# Mutating a nanobody against a TIGR00268 family protein

Target, a TIGR00268 family protein: MVEMAEDHLKSLGLKQVRVRVHGSVARIEVLEEELEKVLLSRNRIAKELKKAGFKYIALDLQGFRSGSMNEVL

Starting nanobody, numbered sequentially rather than by an antibody scheme: QVQLVESGGGSVQAGGSLRLSCAASGQTDSIEQFGWFRQAPGKEREGVAALLRDEGPTYYADSVKGRFTVSLDNAKNTVYLQMNSLKPEDTALYYCAASSKFLLITLDPSSYSYWGQGTQVTVSA

Computed backbone of the complex, before any changes:
Amino acid sequence: MVEMAEDHLKSLGLKQVRVRVHGSVARIEVLEEELEKVLLSRNRIAKELKKAGFKYIALDLQGFRSGSMNEVL
Amino acid sequence: QVQLVESGGGSVQAGGSLRLSCAASGQTDSIEQFGWFRQAPGKEREGVAALLRDEGPTYYADSVKGRFTVSLDNAKNTVYLQMNSLKPEDTALYYCAASSKFLLITLDPSSYSYWGQGTQVTVSA
């Protein structure tokens, strides 16, 4: 469930997050300014998303861009 | 409960160094992240450095990158802040903080539940 995965990531302190599902892979989109914190905290993110049932966790290096958040929310 | 006690503050001339210590006691196994914060008179508290307990990732405010280093001695439950190349604008009351919440690394003070009483750092020109 994508909503549960996004809720888990928000509980870790991410302000805006989207999870795109590709089979057993979760591809995470975050604000560009949060990319560094996500990479530094990658073990915690992986732990939470593996609890949600994903086998692989990917970070979208392009992140969210200005204006695109309104289309996804 | 977790108690935090800072030490190592003092006065130093610009360009000098200081090492702050923060001894944690109580239910220290519950701590997930440590942070150093500072507050100058008339200003809001700002994050300086953070350290995740597991594996030790660190994160710094831009104003201190390359000059300050945060570290953890797990055996002593003690967090350190090595401050090099100190500037007068580093003058502040420095606080140690801890969070027992499983969070991403952060310099947001609202994410921290336990706080020390602070130790004063004064840097003269």
């Amino acid at each position: 469930m994508v909503e549960m995965a996004e809720d888990h990531l928000k509980s870790l302190g991410l302000k805006q997050v989207r999870v795109r599902v590709h089979g057993s892979v979760a591809r995470i989109e975050v604000l560009e300014e949060e990319l560094e914190k996500v990479l530094l905290s990658r073990n915690r993110i992986a732990k939470e998303l593996k609890k949600a049932g994903f086998k692989y966790i990917a970070l979208d290096l392009q992140g969210f861009r200005s204006g695109s958040m309104n289309e996804v929310l | 409960q977790v108690q935090l006690v800072e030490s190592g503050g003092g006065s130093v001339q610009a360009g000098g160094s200081l090492r702050l210590s923060c001894a944690a006691s109580g239910q220290t196994d519950s701590i997930e992240q440590f942070g150093w914060f500072r507050q100058a008179p008339g200003k809001e508290r700002e994050g300086v450095a953070a350290l995740l307990r597991d594996e030790g990732p660190t994160y710094y405010a831009d104003s201190v990158k390359g000059r300050f280093t945060v570290s953890l001695d797990n055996a002593k439950n003690t967090v350190y802040l090595q401050m090099n190349s100190l500037k007068p604008e580093d003058t502040a009351l420095y606080y140690c903080a801890a969070s027992s919440k499983f969070l991403l690394i952060t310099l947001d003070p609202s994410s921290y539940s336990y706080w020390g009483q602070g130790t004063q750092v004064t840097v003269s020109a």

All structures and binding outcomes here are a model's predictions, not measurements.

## 1. L52E

The nanobody's L52, in CDR2, rests against target S41 and R44. With glutamate there, predicted affinity falls, and the starting design remains the incumbent. The model cannot place the mutant reliably. Although an acid near arginine looks attractive, this spot probably needs leucine's nonpolar surface, and a partly buried charge would be costly.

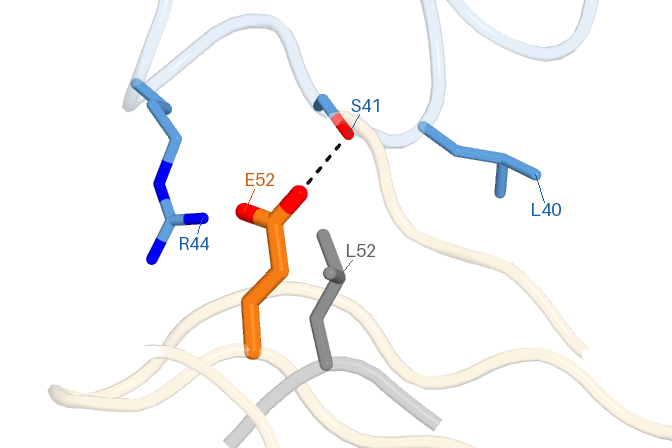
L52E beside target L40, S41 and R44, with the old side chain gray, the new one orange and target residues blue. Dashes in these pictures mark polar contacts in a single prediction; a bond that most other predictions lack is treated as absent in the text.

## 2. D54S, Y59R, L103F, I105V

In CDR2, D54 forms a salt bridge with target R44, and Y59 lies on target E36, K37 and L40. In CDR3, L103 touches target L12 and I105 touches target K37 and L40, while their backbones hydrogen-bond to R44 and S41, respectively.

The mutant is inferior by the score and is dropped. Its binding mode is uncertain. Removing an acid, replacing an aromatic ring and reshaping CDR3 could each contribute.

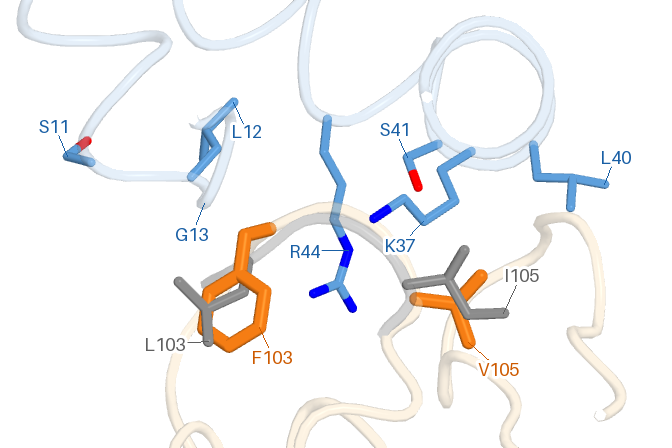
L103F and I105V, overlaid on the earlier design's pose, near target L12, K37, L40, S41 and R44.

## 3. R53N, Y59S, F102W, L103F

R53 in CDR2 only grazes target R44, and Y59 covers target E36, K37 and L40. In CDR3, F102 sits against target L12, R44 and E48, with L103 also on L12.

The set is predicted to destabilize the complex, so the incumbent stays. No dependable structure emerges. Serine gives up tyrosine's broad surface, and two enlarged CDR3 residues may crowd L12, but these effects cannot be separated.

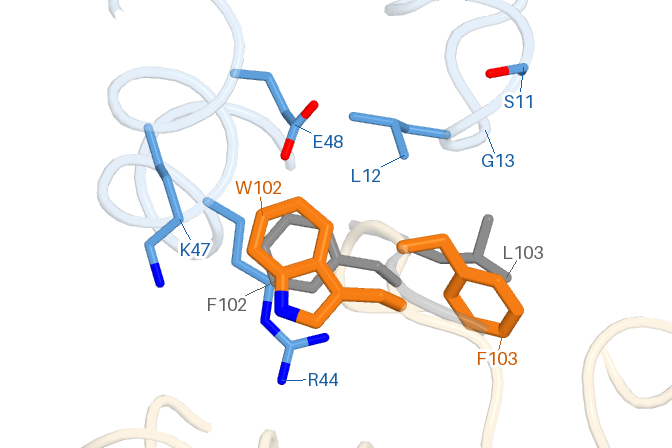
F102W and L103F near target L12, R44 and E48.

## 4. P57L

P57 in CDR2 makes marginal contact with target L40. The leucine mutant is less likely to bind, by the model, and is set aside. With no trustworthy pose, the cause is unclear, though leucine may be too large for this edge of the interface.

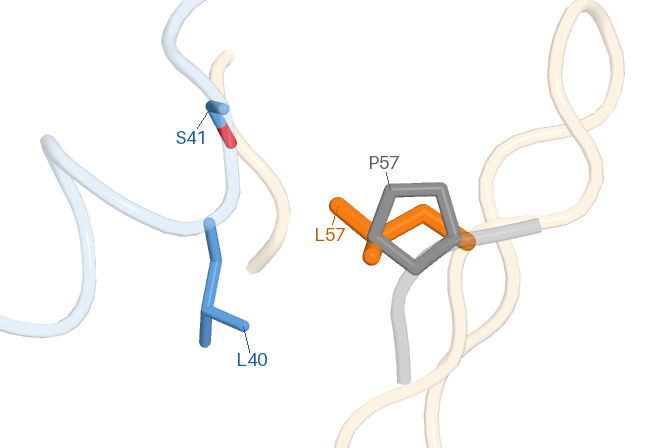
P57L beside target L40 and S41.

## 5. L103F

This mutation now appears alone, replacing the leucine that leans on target L12 and hydrogen-bonds through its backbone to target R44. It is computed to be unfavorable and is not kept. The pose is again unresolved, but a rigid ring plausibly fits poorly here. L103F may therefore account for part of the losses in mutants 2 and 3.

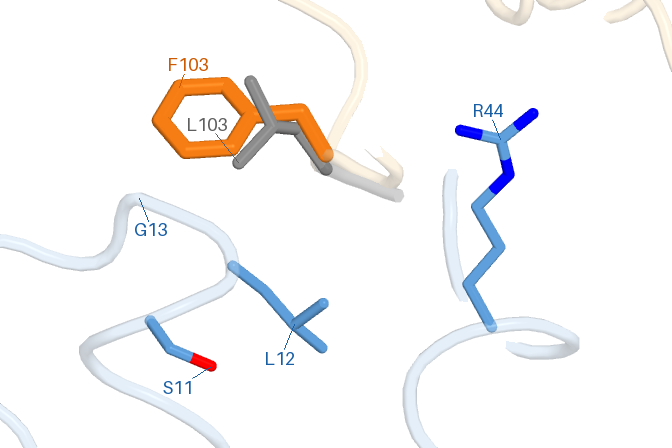
L103F near target S11, L12, G13 and R44.

## 6. L104F

L104 in CDR3 nestles among target L12, L14, S41 and I45, and shares a backbone-to-backbone hydrogen bond with L12. Predicted affinity falls with phenylalanine, leaving the incumbent in place. The model settles on no clear arrangement. The mostly hydrophobic pocket is probably too tight for the ring.

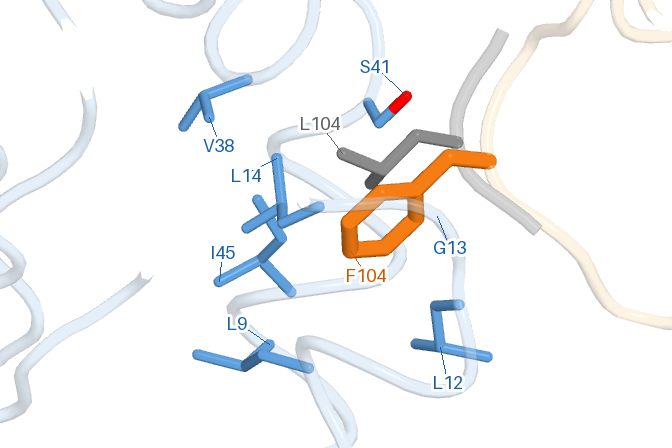
L104F among target L12, L14, S41 and I45.

## 7. L104I

The same leucine, in the pocket of target L12, L14, S41 and I45, becomes its isomer. Predicted affinity rises sharply, and this mutant becomes the incumbent.

I104 keeps the backbone bond to L12 and packs against L14, S41 and I45, though no longer against L12. Elsewhere, the nanobody's framework K65 gains a salt bridge with target E36. Isoleucine branches closer to the backbone, which may suit the pocket and help the whole nanobody seat better. Given the phenylalanine result, shape appears to matter more than added bulk.

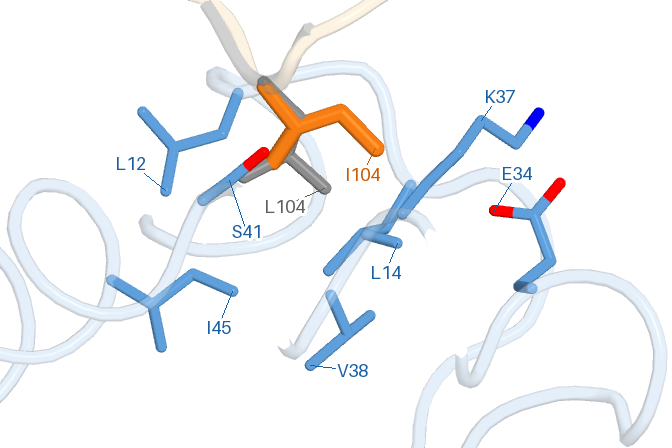
L104I among target L12, L14, S41 and I45.

## 8. P57A, T58A, L103T, L107I

In the incumbent's CDR2, P57 presses on target L40 and T58 brushes it. In CDR3, L103 contacts target L12 and R44, while L107 has no stable partner on the target.

The mutant is superior by the score, and all four mutations carry forward. Contacts are essentially unchanged: A57 still meets L40, and T103 retains both the L12 packing and the backbone bond to R44. Smaller side chains may ease the fit, but the contacts do not explain the gain, and no single mutation can be credited.

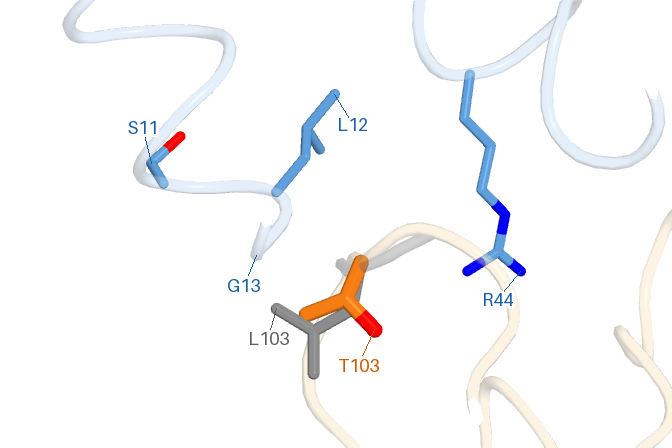
L103T near target S11, L12, G13 and R44.

## 9. R53T, E55D, T103P, D108E

In CDR2, R53 skims target R44, and E55 both packs against and hydrogen-bonds to target N43. In CDR3, T103 touches target L12 and makes the backbone bond to R44, while D108 just reaches target K15.

Together the mutations are predicted to destabilize the complex severely, and they are discarded. No reliable pose is found. Proline is a reasonable suspect, since it restricts backbone geometry where the loop bonds to R44, but it is not tested alone.

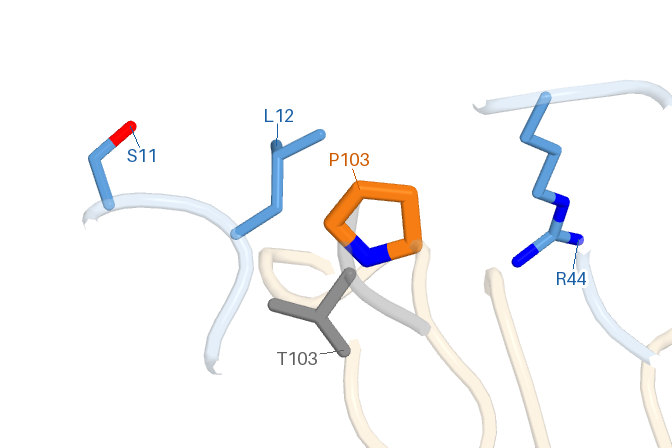
T103P near target S11, L12 and R44.

## 10. L52W

Tryptophan replaces the leucine lying against target S41 and R44. By the model, this mutant is far less likely to bind, and the incumbent stands.

W52 keeps both contacts and adds a hydrogen bond to the backbone of target L40. The nanobody's F102 also gains packing on target E48, as does its I104 on target L12 and K37. However, nanobody E32 and T103 both lose their backbone bonds to R44. The large ring probably disturbs the setting of that arginine, at a cost the extra contacts do not repay.

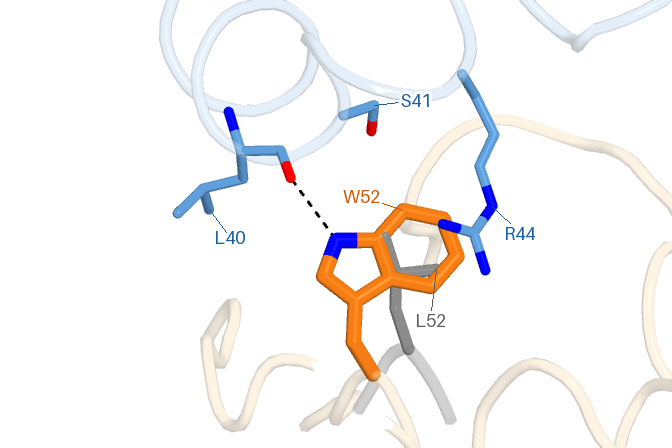
L52W beside target L40, S41 and R44.

## 11. T103G

This mutation removes the side chain that touches target L12, at a position whose backbone bonds to target R44. Predicted affinity is essentially unchanged, so the incumbent keeps threonine.

G103 loses the L12 contact but preserves the backbone bond. Nanobody I104 picks up target L12 and G13, and nanobody D108 forms a salt bridge with target K15. The side chain at 103 seems dispensable, perhaps because its neighbors compensate.

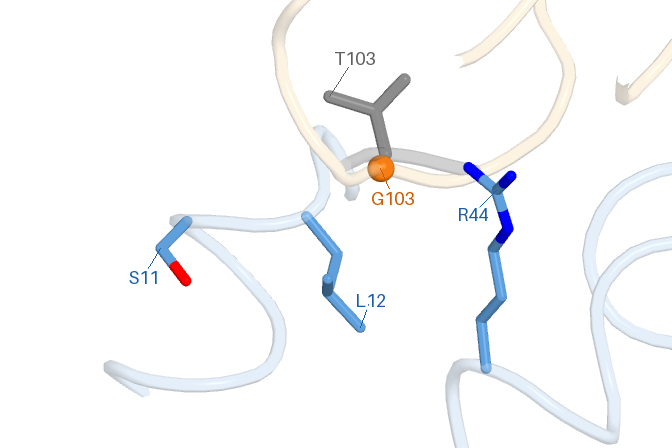
T103G near target S11, L12 and R44.

## 12. Y59K, T103Y, I104H, I105D

Y59 covers target E36, K37 and L40. Along CDR3, T103 meets target L12, I104 fills the pocket by target L14 and I45, and I105 rests on target K37 and L40.

The combination is computed to be highly unfavorable and is rejected. The model offers no credible complex. Polar or charged groups replace three hydrophobic contacts, and 103 receives another ring, so several causes are plausible.

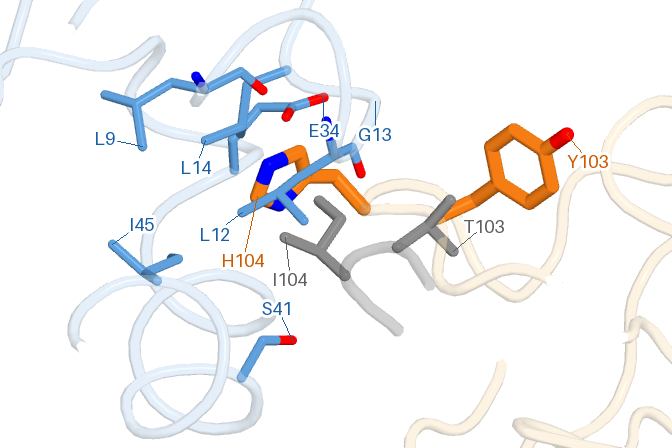
I104H and T103Y, overlaid on the earlier design's pose, near target L12, L14, S41 and I45.

## 13. L52F, A57E, K101N, I105L

L52 contacts target S41 and R44, and A57 contacts target L40. In CDR3, K101 lightly touches R44, while I105 lies on target K37 and L40 with a backbone bond to S41.

Predicted affinity falls steeply, and the incumbent holds. F52 and N101 keep their predecessors' contacts, E57 adds a salt bridge with target R42, and nanobody I104 gains target L12. Against that, L105 loses K37, and nanobody E32 loses its backbone bond to R44. The latter echoes L52W and hints that a ring at 52 is disruptive, although other mutations may share the blame.

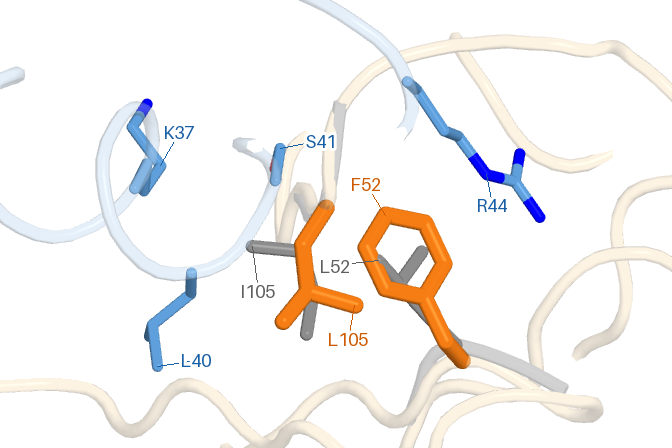
I105L and L52F near target K37, L40, S41 and R44.

## 14. D29S, R53T, E55D

D29 in CDR1 has no lasting target contact. R53 grazes target R44, and E55 packs on and hydrogen-bonds to target N43. The set is predicted to stabilize the complex, making this mutant the incumbent.

S29 stays clear of the target, and T53 remains marginal. The shorter D55 keeps the hydrogen bond without the packing, while nanobody F102 gains contact with target E48. Removing a positive charge near R44 might help, but no mutation is isolated. R53T and E55D also appear in mutant 9, which points to T103P or D108E as the likelier problem there.

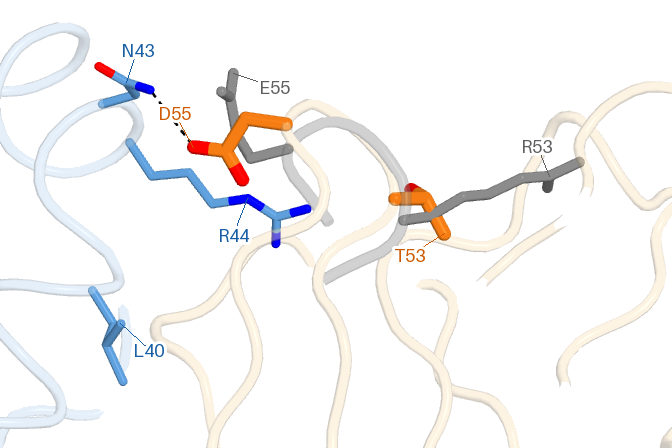
E55D and R53T near target L40, N43 and R44.

## 15. E32W, L52H, T53D, T103V

E32 in CDR1 holds target R44 through a salt bridge and a backbone hydrogen bond. L52 lies on target S41 and R44, T53 skims R44, and T103 contacts R44 and target L12.

This mutant is far inferior by the score and is not adopted. W32 keeps the backbone bond but trades the salt bridge for packing. H52 adds a hydrogen bond to R44, D53 and V103 keep the earlier contacts, and nanobody A57 loses its packing on target L40. The missing charge pair and another ring at 52 are both plausible causes.

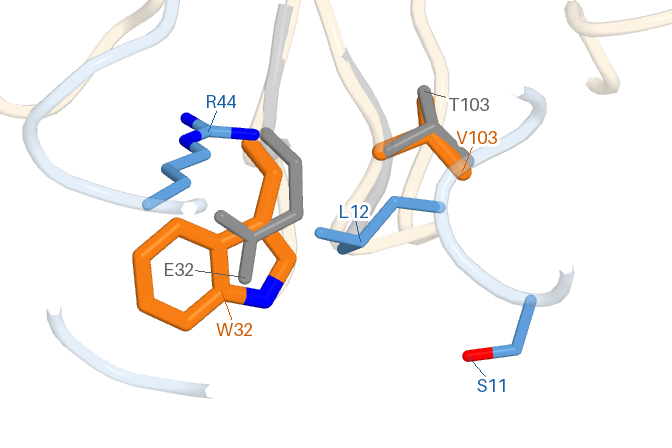
T103V and E32W near target S11, L12 and R44.

## 16. E32Q, A57V, K101Y, T103L

E32 pairs with target R44, which K101 only brushes. A57 sits on target L40, and T103 on target L12 with its backbone bonded to R44.

The model finds this mutant much less likely to bind, so the incumbent stays. Its pose is undetermined. Glutamine cannot form the salt bridge, as with tryptophan in mutant 15, but three enlarged side chains confound that explanation.

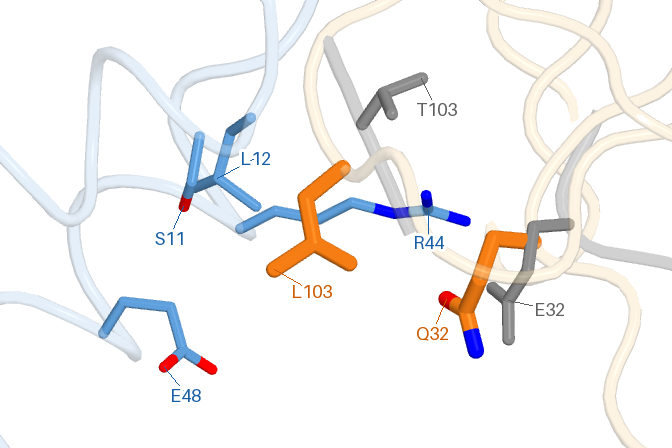
T103L and E32Q near target L12, R44 and E48.

## The final design and what the target favors

The best design is mutant 14: QVQLVESGGGSVQAGGSLRLSCAASGQTSSIEQFGWFRQAPGKEREGVAALLTDDGAAYYADSVKGRFTVSLDNAKNTVYLQMNSLKPEDTALYYCAASSKFTIITIDPSSYSYWGQGTQVTVSA

It carries D29S, R53T, E55D, P57A, T58A, L103T, L104I and L107I. Its modelled interface is confident, and its predicted binding is far better than the starting design's.

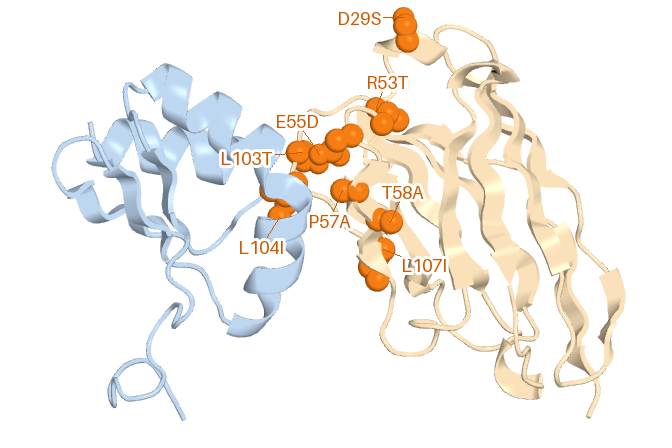
The final complex, with the target pale blue, the nanobody pale orange and side chains that differ from the start as orange spheres.

The predictions favor a close aliphatic fit in the pocket by target L14, S41 and I45. Isoleucine at nanobody position 104 gives the only gain traced to a single mutation. Around it, the nanobody's F102 covers target L12, R44 and E48, and the backbones of 103, 104 and 105 bond to R44, L12 and S41. A small residue is enough at 103.

Target R44 is the polar center, paired with the nanobody's acids E32 and D54 and flanked by its L52. Nanobody Y59 and I105 cover target K37 and L40, A57 adds to the packing on L40, and D55 and K65 supply polar contacts to target N43 and E36. Support for keeping E32, D54, Y59, F102 and I105 comes from their contacts and from combined mutants, so it is less direct.

The predictions argue against aromatic bulk at nanobody positions 52, 103 and 104, an acid at 52 and leucine at 57. They favor preserving the bonds around target R44 over adding new contacts at their expense.